Shaping a minibinder against a bacterial universal stress protein

A protein surface where a strand runs beside helices and loops poses a mixed chemical problem. Nonpolar side chains favor being covered, while backbone groups and charged side chains are costly to pull out of water unless they find new partners. The target here, a bacterial universal stress protein, offers such a surface to a 64-residue minibinder. All structures and outcomes that follow are computed by a structural model, so they are plausible but have not been checked by experiment.

The target sequence is: MKHILCATDGSHSAMKAVDFAVELAKSVGAKLTFIHVLRPTSEDISHSYFWDSSILDAADAQIQQELREAMVRATSQGLEEVFCTTAAGHDIAKAIVDYAEKHEHDHVVTGSVGRSGIAKVLLGSIAQHIVQRSHCPVTIVR

The starting binder is: QEFEYFLFKISEKSGIALVRVRLPGGYEVDVAVNRNDDDDSSDPRFSLFLYLLRKLREYRRRRQ

Here is the predicted structure of the unmutated complex.
Amino acid sequence: MKHILCATDGSHSAMKAVDFAVELAKSVGAKLTFIHVLRPTSEDISHSYFWDSSILDAADAQIQQELREAMVRATSQGLEEVFCTTAAGHDIAKAIVDYAEKHEHDHVVTGSVGRSGIAKVLLGSIAQHIVQRSHCPVTIVR
Amino acid sequence: QEFEYFLFKISEKSGIALVRVRLPGGYEVDVAVNRNDDDDSSDPRFSLFLYLLRKLREYRRRRQ
């Protein structure tokens, strides 16, 4: 294990995944990259009113802050080779898996549920799709 | 050994198996491995992951 990709969306589940990914990277001497995938359109459901251009600009700033906080958590724990990135795609799981393959990540870490917070499912739809499509091992942090 | 795990079969998902691992520090994680490549004992990705989790536990103990 040489380069871990950790998917984050700012949820409570994602914060646990950040902490685990940092611990794992330190323990095995791996590089760590945090990724956040943006949906590029407002085809989101009944909430499109809340995702106009000014809200999208604020959401981008929020995402940068979350990635910065993940970076700070990693560096404050002594991890030296840590990076962050964003990608765009309608299919979040596909964007993560494609990024992991293209950039030769050999492990994916993700939370068990996304922002929807539907806790009654064993595995959120994004995490399930990552598991089904990933070329490398996937750890789902609960 | 502090590792506890349960094997879940996802037979309709191309032989993907979930291995649940409980780690020190309150982590509970599910490791997804593709069983179609090899069985559990011979899958190099599964064996490597379990080995690295063991090293994580050893590293944390030494740092206390």

Each step mutates the parent sequence, meaning the best design so far, and is compared with it.

Step 1 changes binder Ile16 to Gln in the second strand. The starting design has no reliable placement on the target, so no contacts can be assigned to the isoleucine. The variant scores level with the parent sequence and is set aside. Trading a branched hydrocarbon for a polar amide leaves the placement uncertain.

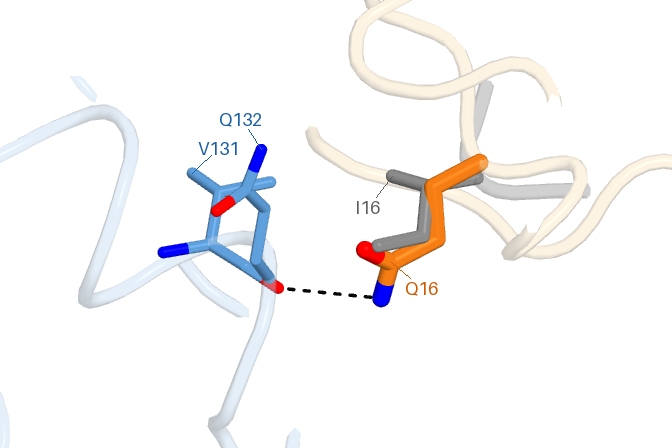
Binder Ile16 to Gln is shown with target Val131 and Gln132, with the old side chain gray, the new one orange and target residues blue. These views use one predicted model apiece and draw its polar contacts as dashes; only those that persist from model to model count as bonds in the text.

Step 2 changes Arg60 to Lys, late in the binder's helix, where the arginine has no established partner. Predicted binding is essentially unchanged, and the mutation is not kept. The swap preserves the positive charge and brings no clearer pose.

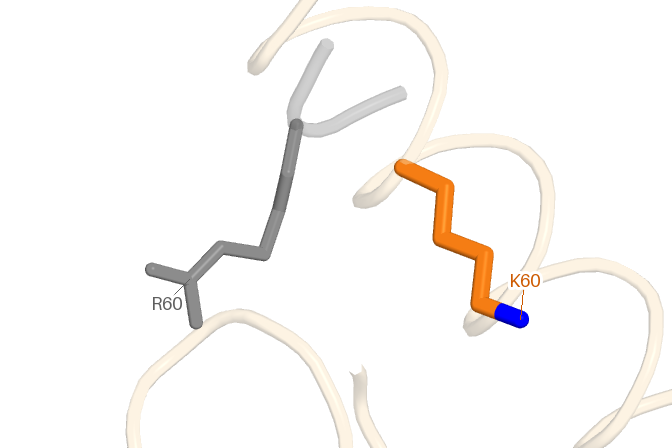
Arg60 to Lys is shown with the old binder laid onto the new pose and no target residue near enough to draw.

Step 3 combines Arg45 to Lys with Arg60 to Lys, at helix positions whose contacts are unknown. The pair performs about as well as the parent sequence in silico, and neither mutation is retained. The complex is still too uncertain to show what either lysine does.

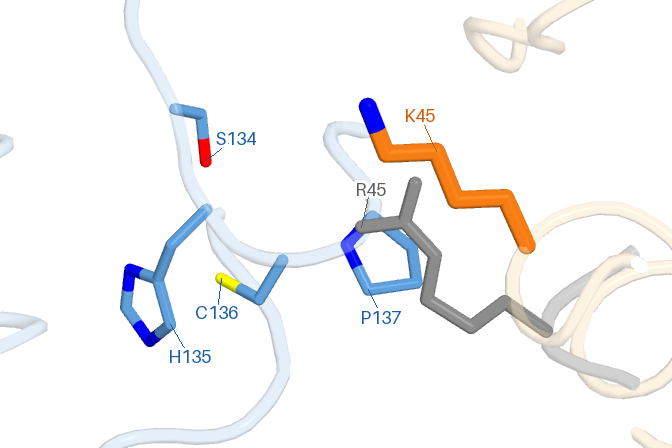
Arg45 to Lys is shown with target Ser134, His135, Cys136 and Pro137.

Step 4 changes Val29 to Arg and Asp30 to Phe in the binder's third strand, again without known partners. The variant scores below the parent sequence and is dropped. It has no dependable pose, so contacts cannot say whether adding one charge or removing the other is responsible.

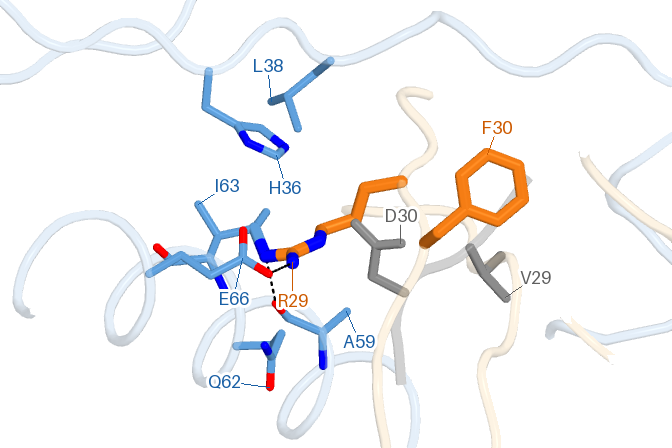
Val29 to Arg and Asp30 to Phe appear with target His36, Leu38, Gln62 and Glu66, the old binder laid onto the new pose.

Step 5 pairs Glu28 to Tyr in the third strand with Phe49 to Ser in the helix. Neither original residue can be placed against the target. Together the mutations are predicted to impair binding, and both are discarded. One position gains an aromatic ring and the other loses one, but the unresolved complex offers no explanation.

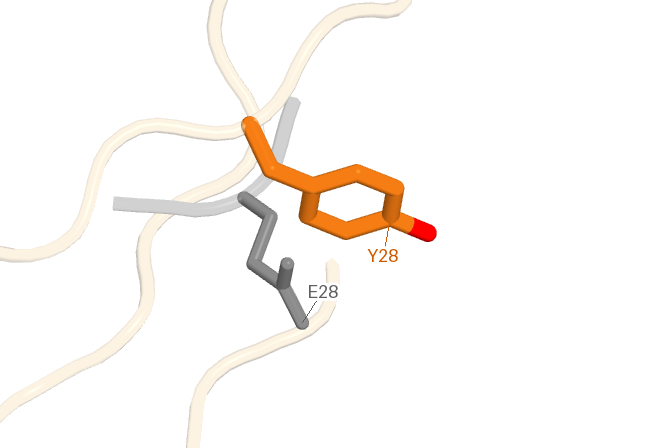
Glu28 to Tyr is shown with the old binder laid onto the new pose and no target residue within drawing range.

Step 6 changes Arg35 to Phe in the third strand and Leu52 to His in the helix, both lacking assigned contacts. This design underperforms in silico, so the parent sequence stays. Its docking is uncertain, and the two effects cannot be separated.

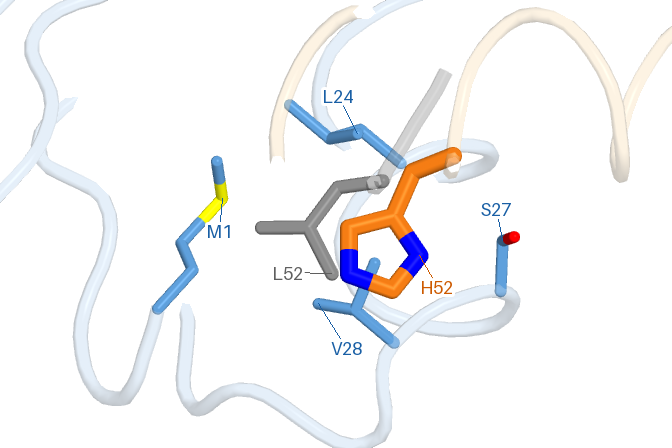
Leu52 to His is shown with target Met1, Leu24, Ser27 and Val28.

Step 7 changes binder Ile16 to Phe, with the isoleucine's partners still undefined. The result is roughly a tie, and isoleucine remains. In this background, neither an amide nor an aromatic ring here settles the binder onto the target.

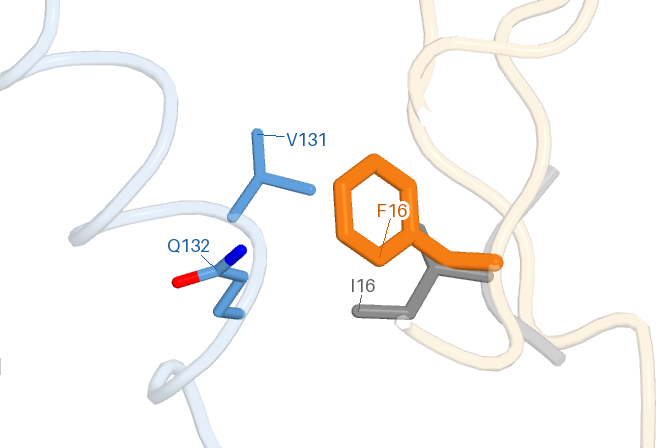
Ile16 to Phe is shown with target Val131 and Gln132.

Step 8 changes binder Phe49 to Tyr, adding a hydroxyl to a ring with no known target neighbors. The variant scores about even with the parent sequence and is left behind. With the pose still unsettled, the tie says little about what this position needs.

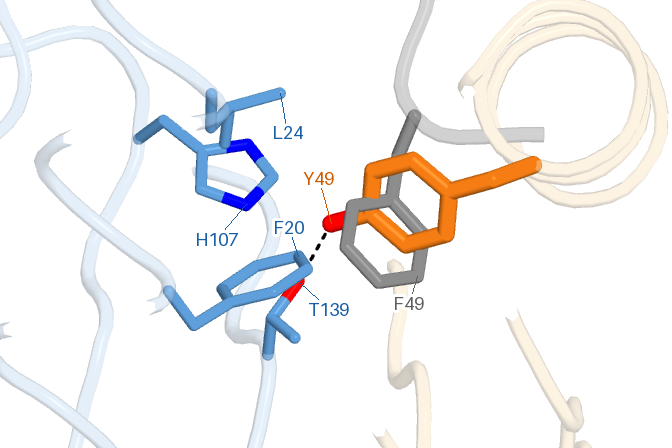
Phe49 to Tyr appears with target Phe20, Leu24, His107 and Thr139, the old binder laid onto the new pose.

Step 9 changes Glu28 to Ser in the third strand and Arg63 to Gln near the helix end, replacing charged residues whose partners are undetermined. The pair underperforms in silico and is not kept. No trustworthy arrangement emerges to explain why.

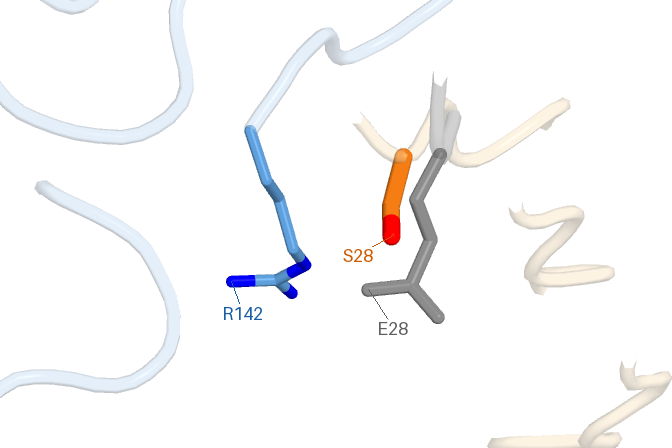
Glu28 to Ser is shown with target Arg142.

Step 10 changes Asn36 to Lys in the binder's third strand, where the asparagine has no assignable contact. The variant scores far above the parent sequence and replaces it. The binder now has a defined pose, with its third strand hydrogen bonded along the target's strand and its helix against the neighboring surface. Yet Lys36 makes no lasting contact with the target, so its contacts do not explain the gain. One possibility is that its positive charge steadies the binder beside the acidic run from Asp37 to Asp40.

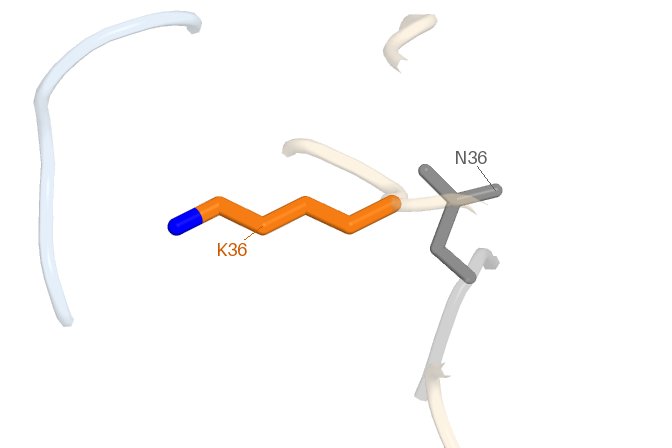
Asn36 to Lys is shown with no target residue close enough to draw.

Step 11 changes Ser14 to Val in the binder's second strand. The serine does not consistently touch the target. The mutation is predicted to impair binding severely and is rejected. The defined pose disappears, and since no direct contact accounts for this, an effect on the binder's own conformation is only a guess.

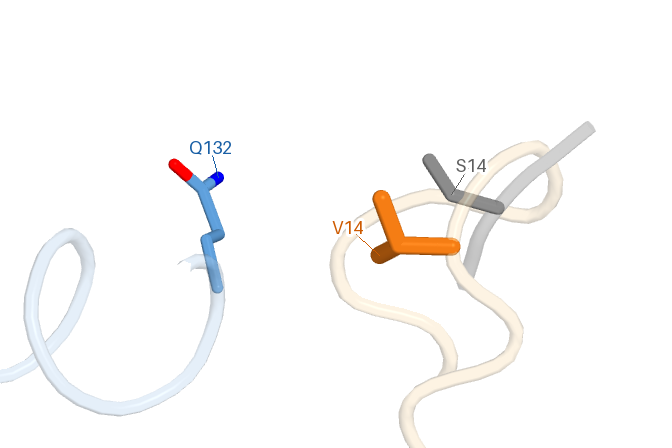
Ser14 to Val is shown with target Gln132.

Step 12 changes binder Ala32 to Val. This third-strand alanine rests against target Val131, and its backbone hydrogen bonds to that of target Val138. The variant scores far below the parent sequence, so alanine stays. The binder can no longer be placed reliably. Valine generally suits strands, but its extra methyl groups probably crowd a spot where the backbones must approach closely.

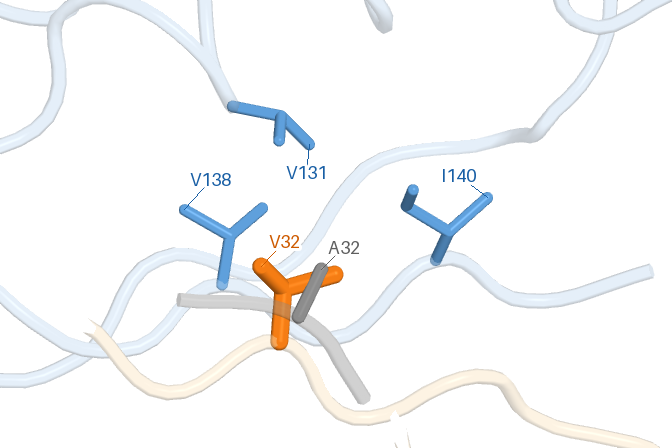
Ala32 to Val is shown with target Val131, Val138 and Ile140.

Step 13 changes Glu28 to Ser and Asp30 to Pro in the same strand. Binder Glu28 lies against target Arg142 and binder Asp30 against target Ile140, each pairing backbone to backbone with its partner, and both form salt bridges with Arg142. The design underperforms by a wide margin in silico and is dropped. Its pose is unresolved. Proline lacks the backbone NH used in strand pairing, which makes it a reasonable suspect, although neither mutation is tested alone.

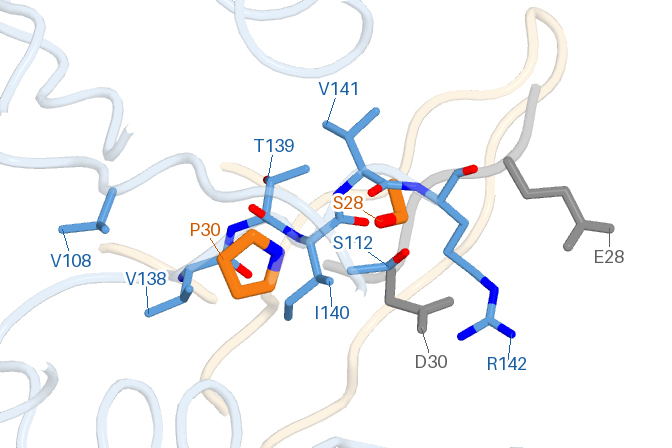
Glu28 to Ser and Asp30 to Pro appear with target Val138 through Arg142, the variant laid onto the earlier design's pose.

Step 14 combines Ser14 to Val with Leu52 to His. The serine has no regular target partner, whereas the leucine reaches from the binder's helix to target Met1, Leu24, His107 and Pro137. The combination scores far below the parent sequence and is discarded. The placement becomes uncertain, but Val14 alone already does that, so this step reveals little about the histidine.

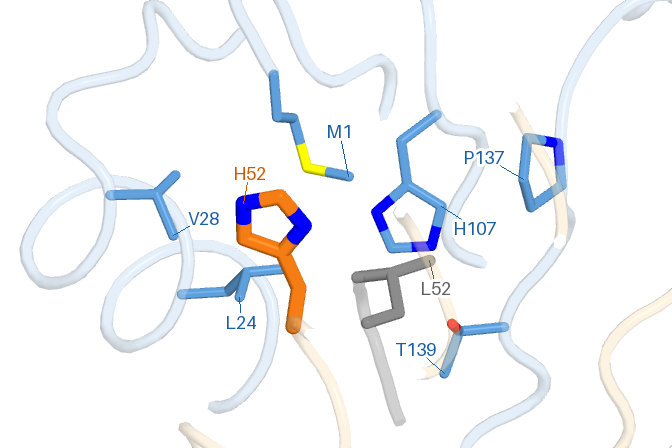
Leu52 to His appears with target Met1, Leu24, His107 and Pro137, the variant laid onto the earlier design's pose.

Step 15 makes Leu52 to His alone, replacing the leucine nestled in that same patch. The mutation is predicted to impair binding, though less than the preceding pair, and leucine is retained. His52 holds no steady contact with the target. Binder Arg45 also leaves target His135 and Cys136, and binder Arg63 loses its salt bridge to target Glu23. New packing of binder Tyr27 against target Phe20, and binder Val33 against target Pro137, does not compensate. A flat, polar imidazole likely fits this largely nonpolar patch less well than leucine.

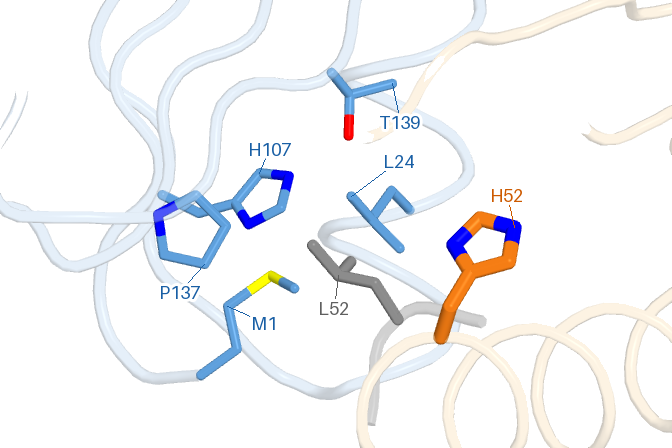
Leu52 to His is shown with target Met1, Leu24, His107, Pro137 and Thr139.

Step 16 changes binder Glu28 to Trp and Val29 to Trp. The glutamate engages target Arg142 through both backbone and side chain, and the valine sits against target Phe20, Thr139 and Val141. In silico the variant underperforms heavily, and it is not carried forward. No dependable pose survives. Adjacent indole rings may be too bulky for close strand pairing, though the loss cannot be assigned to either one.

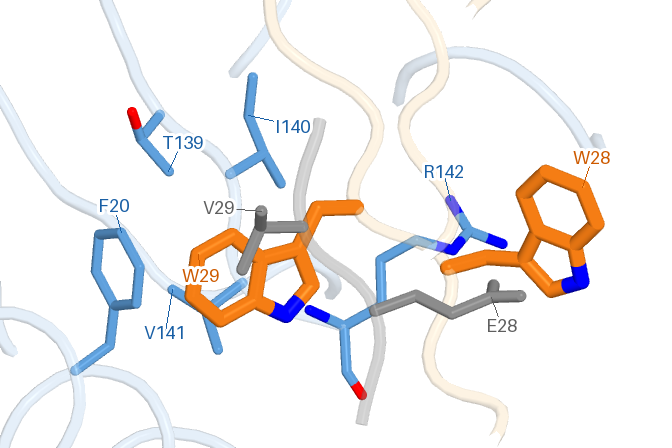
Glu28 to Trp and Val29 to Trp appear with target Phe20 and Thr139 through Arg142, the variant laid onto the earlier design's pose.

Step 17 combines Ser14 to Val with Tyr59 to Trp. The serine has no persistent target contact, and the tyrosine, on the binder's helix, leans on target Glu23. The pair outperforms the parent sequence in silico, and both mutations are carried forward. Trp59 touches target Phe20 as well as Glu23, while Val14 finds no steady partner. Binder Arg62 gains a salt bridge to Glu23, although target Arg142 loses its packing with binder Glu28 and its salt bridge with binder Asp30. This variant differs from that of step 11 only at position 59, so tryptophan makes the difference when Val14 is present, probably by extending nonpolar cover onto Phe20. Whether it would do better still with Ser14 is untested.

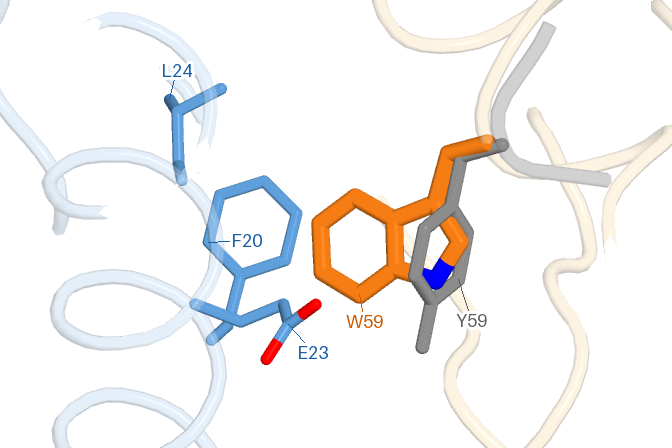
Tyr59 to Trp is shown with target Phe20, Glu23 and Leu24.

Step 18 changes Arg45 to Lys, early in the binder's helix, where the arginine lies against target His135 and Cys136. The mutation is predicted to improve binding and is kept. Lysine touches the same residues, so the contacts leave the gain unexplained, though its smaller charged tip may fit this loop more easily. The same swap accompanies a tie in step 3, perhaps because that design has no settled interface to refine.

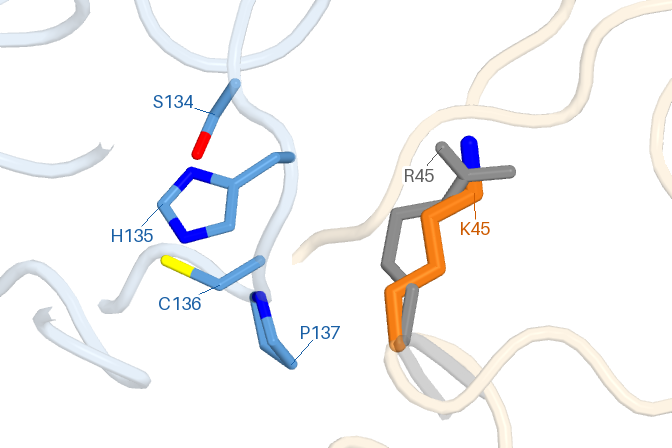
Arg45 to Lys is shown beside target Ser134, His135, Cys136 and Pro137.

The best design overall carries Ser14 to Val, Asn36 to Lys, Arg45 to Lys and Tyr59 to Trp. It scores far above the start, and its interface is predicted with confidence.

Its sequence is: QEFEYFLFKISEKVGIALVRVRLPGGYEVDVAVNRKDDDDSSDPKFSLFLYLLRKLREWRRRRQ

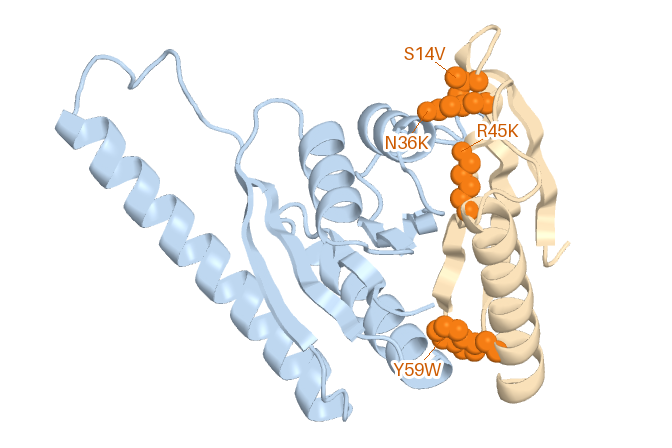
The whole final complex shows the target in pale blue and the binder in pale orange, with side chains that differ from the start as orange spheres.

Against this target, the predictions favor a binder strand that pairs with the target's backbone, joining binder Glu28, Asp30 and Ala32 to target Arg142, Ile140 and Val138, respectively. They favor a small side chain at position 32 and retain a compact nonpolar one at 29. Salt bridges to Arg142 appear less essential, since the final design does without them. Nearby, binder Asn34 hydrogen bonds to the target backbone around Gln132, and binder Phe6, Phe8 and Leu18 cover target Leu122 and Leu123.

On the binder's helix, the predictions favor leucine at 52 against target Met1, His107 and Pro137, tryptophan at 59 over target Phe20 and Glu23, and lysine at 45 beside target His135 and Cys136. Binder Arg63 supplies a countercharge for Glu23. Lysine at binder position 36 is also strongly favored despite having no steady target contact.

The predictions argue against valine at binder position 32 and histidine at 52. Proline at 30 and bulky residues at 28 and 29 look risky too, although that evidence comes from combined mutations. Val14 is best read as tolerated alongside Trp59, because on its own it is predicted to impair binding severely.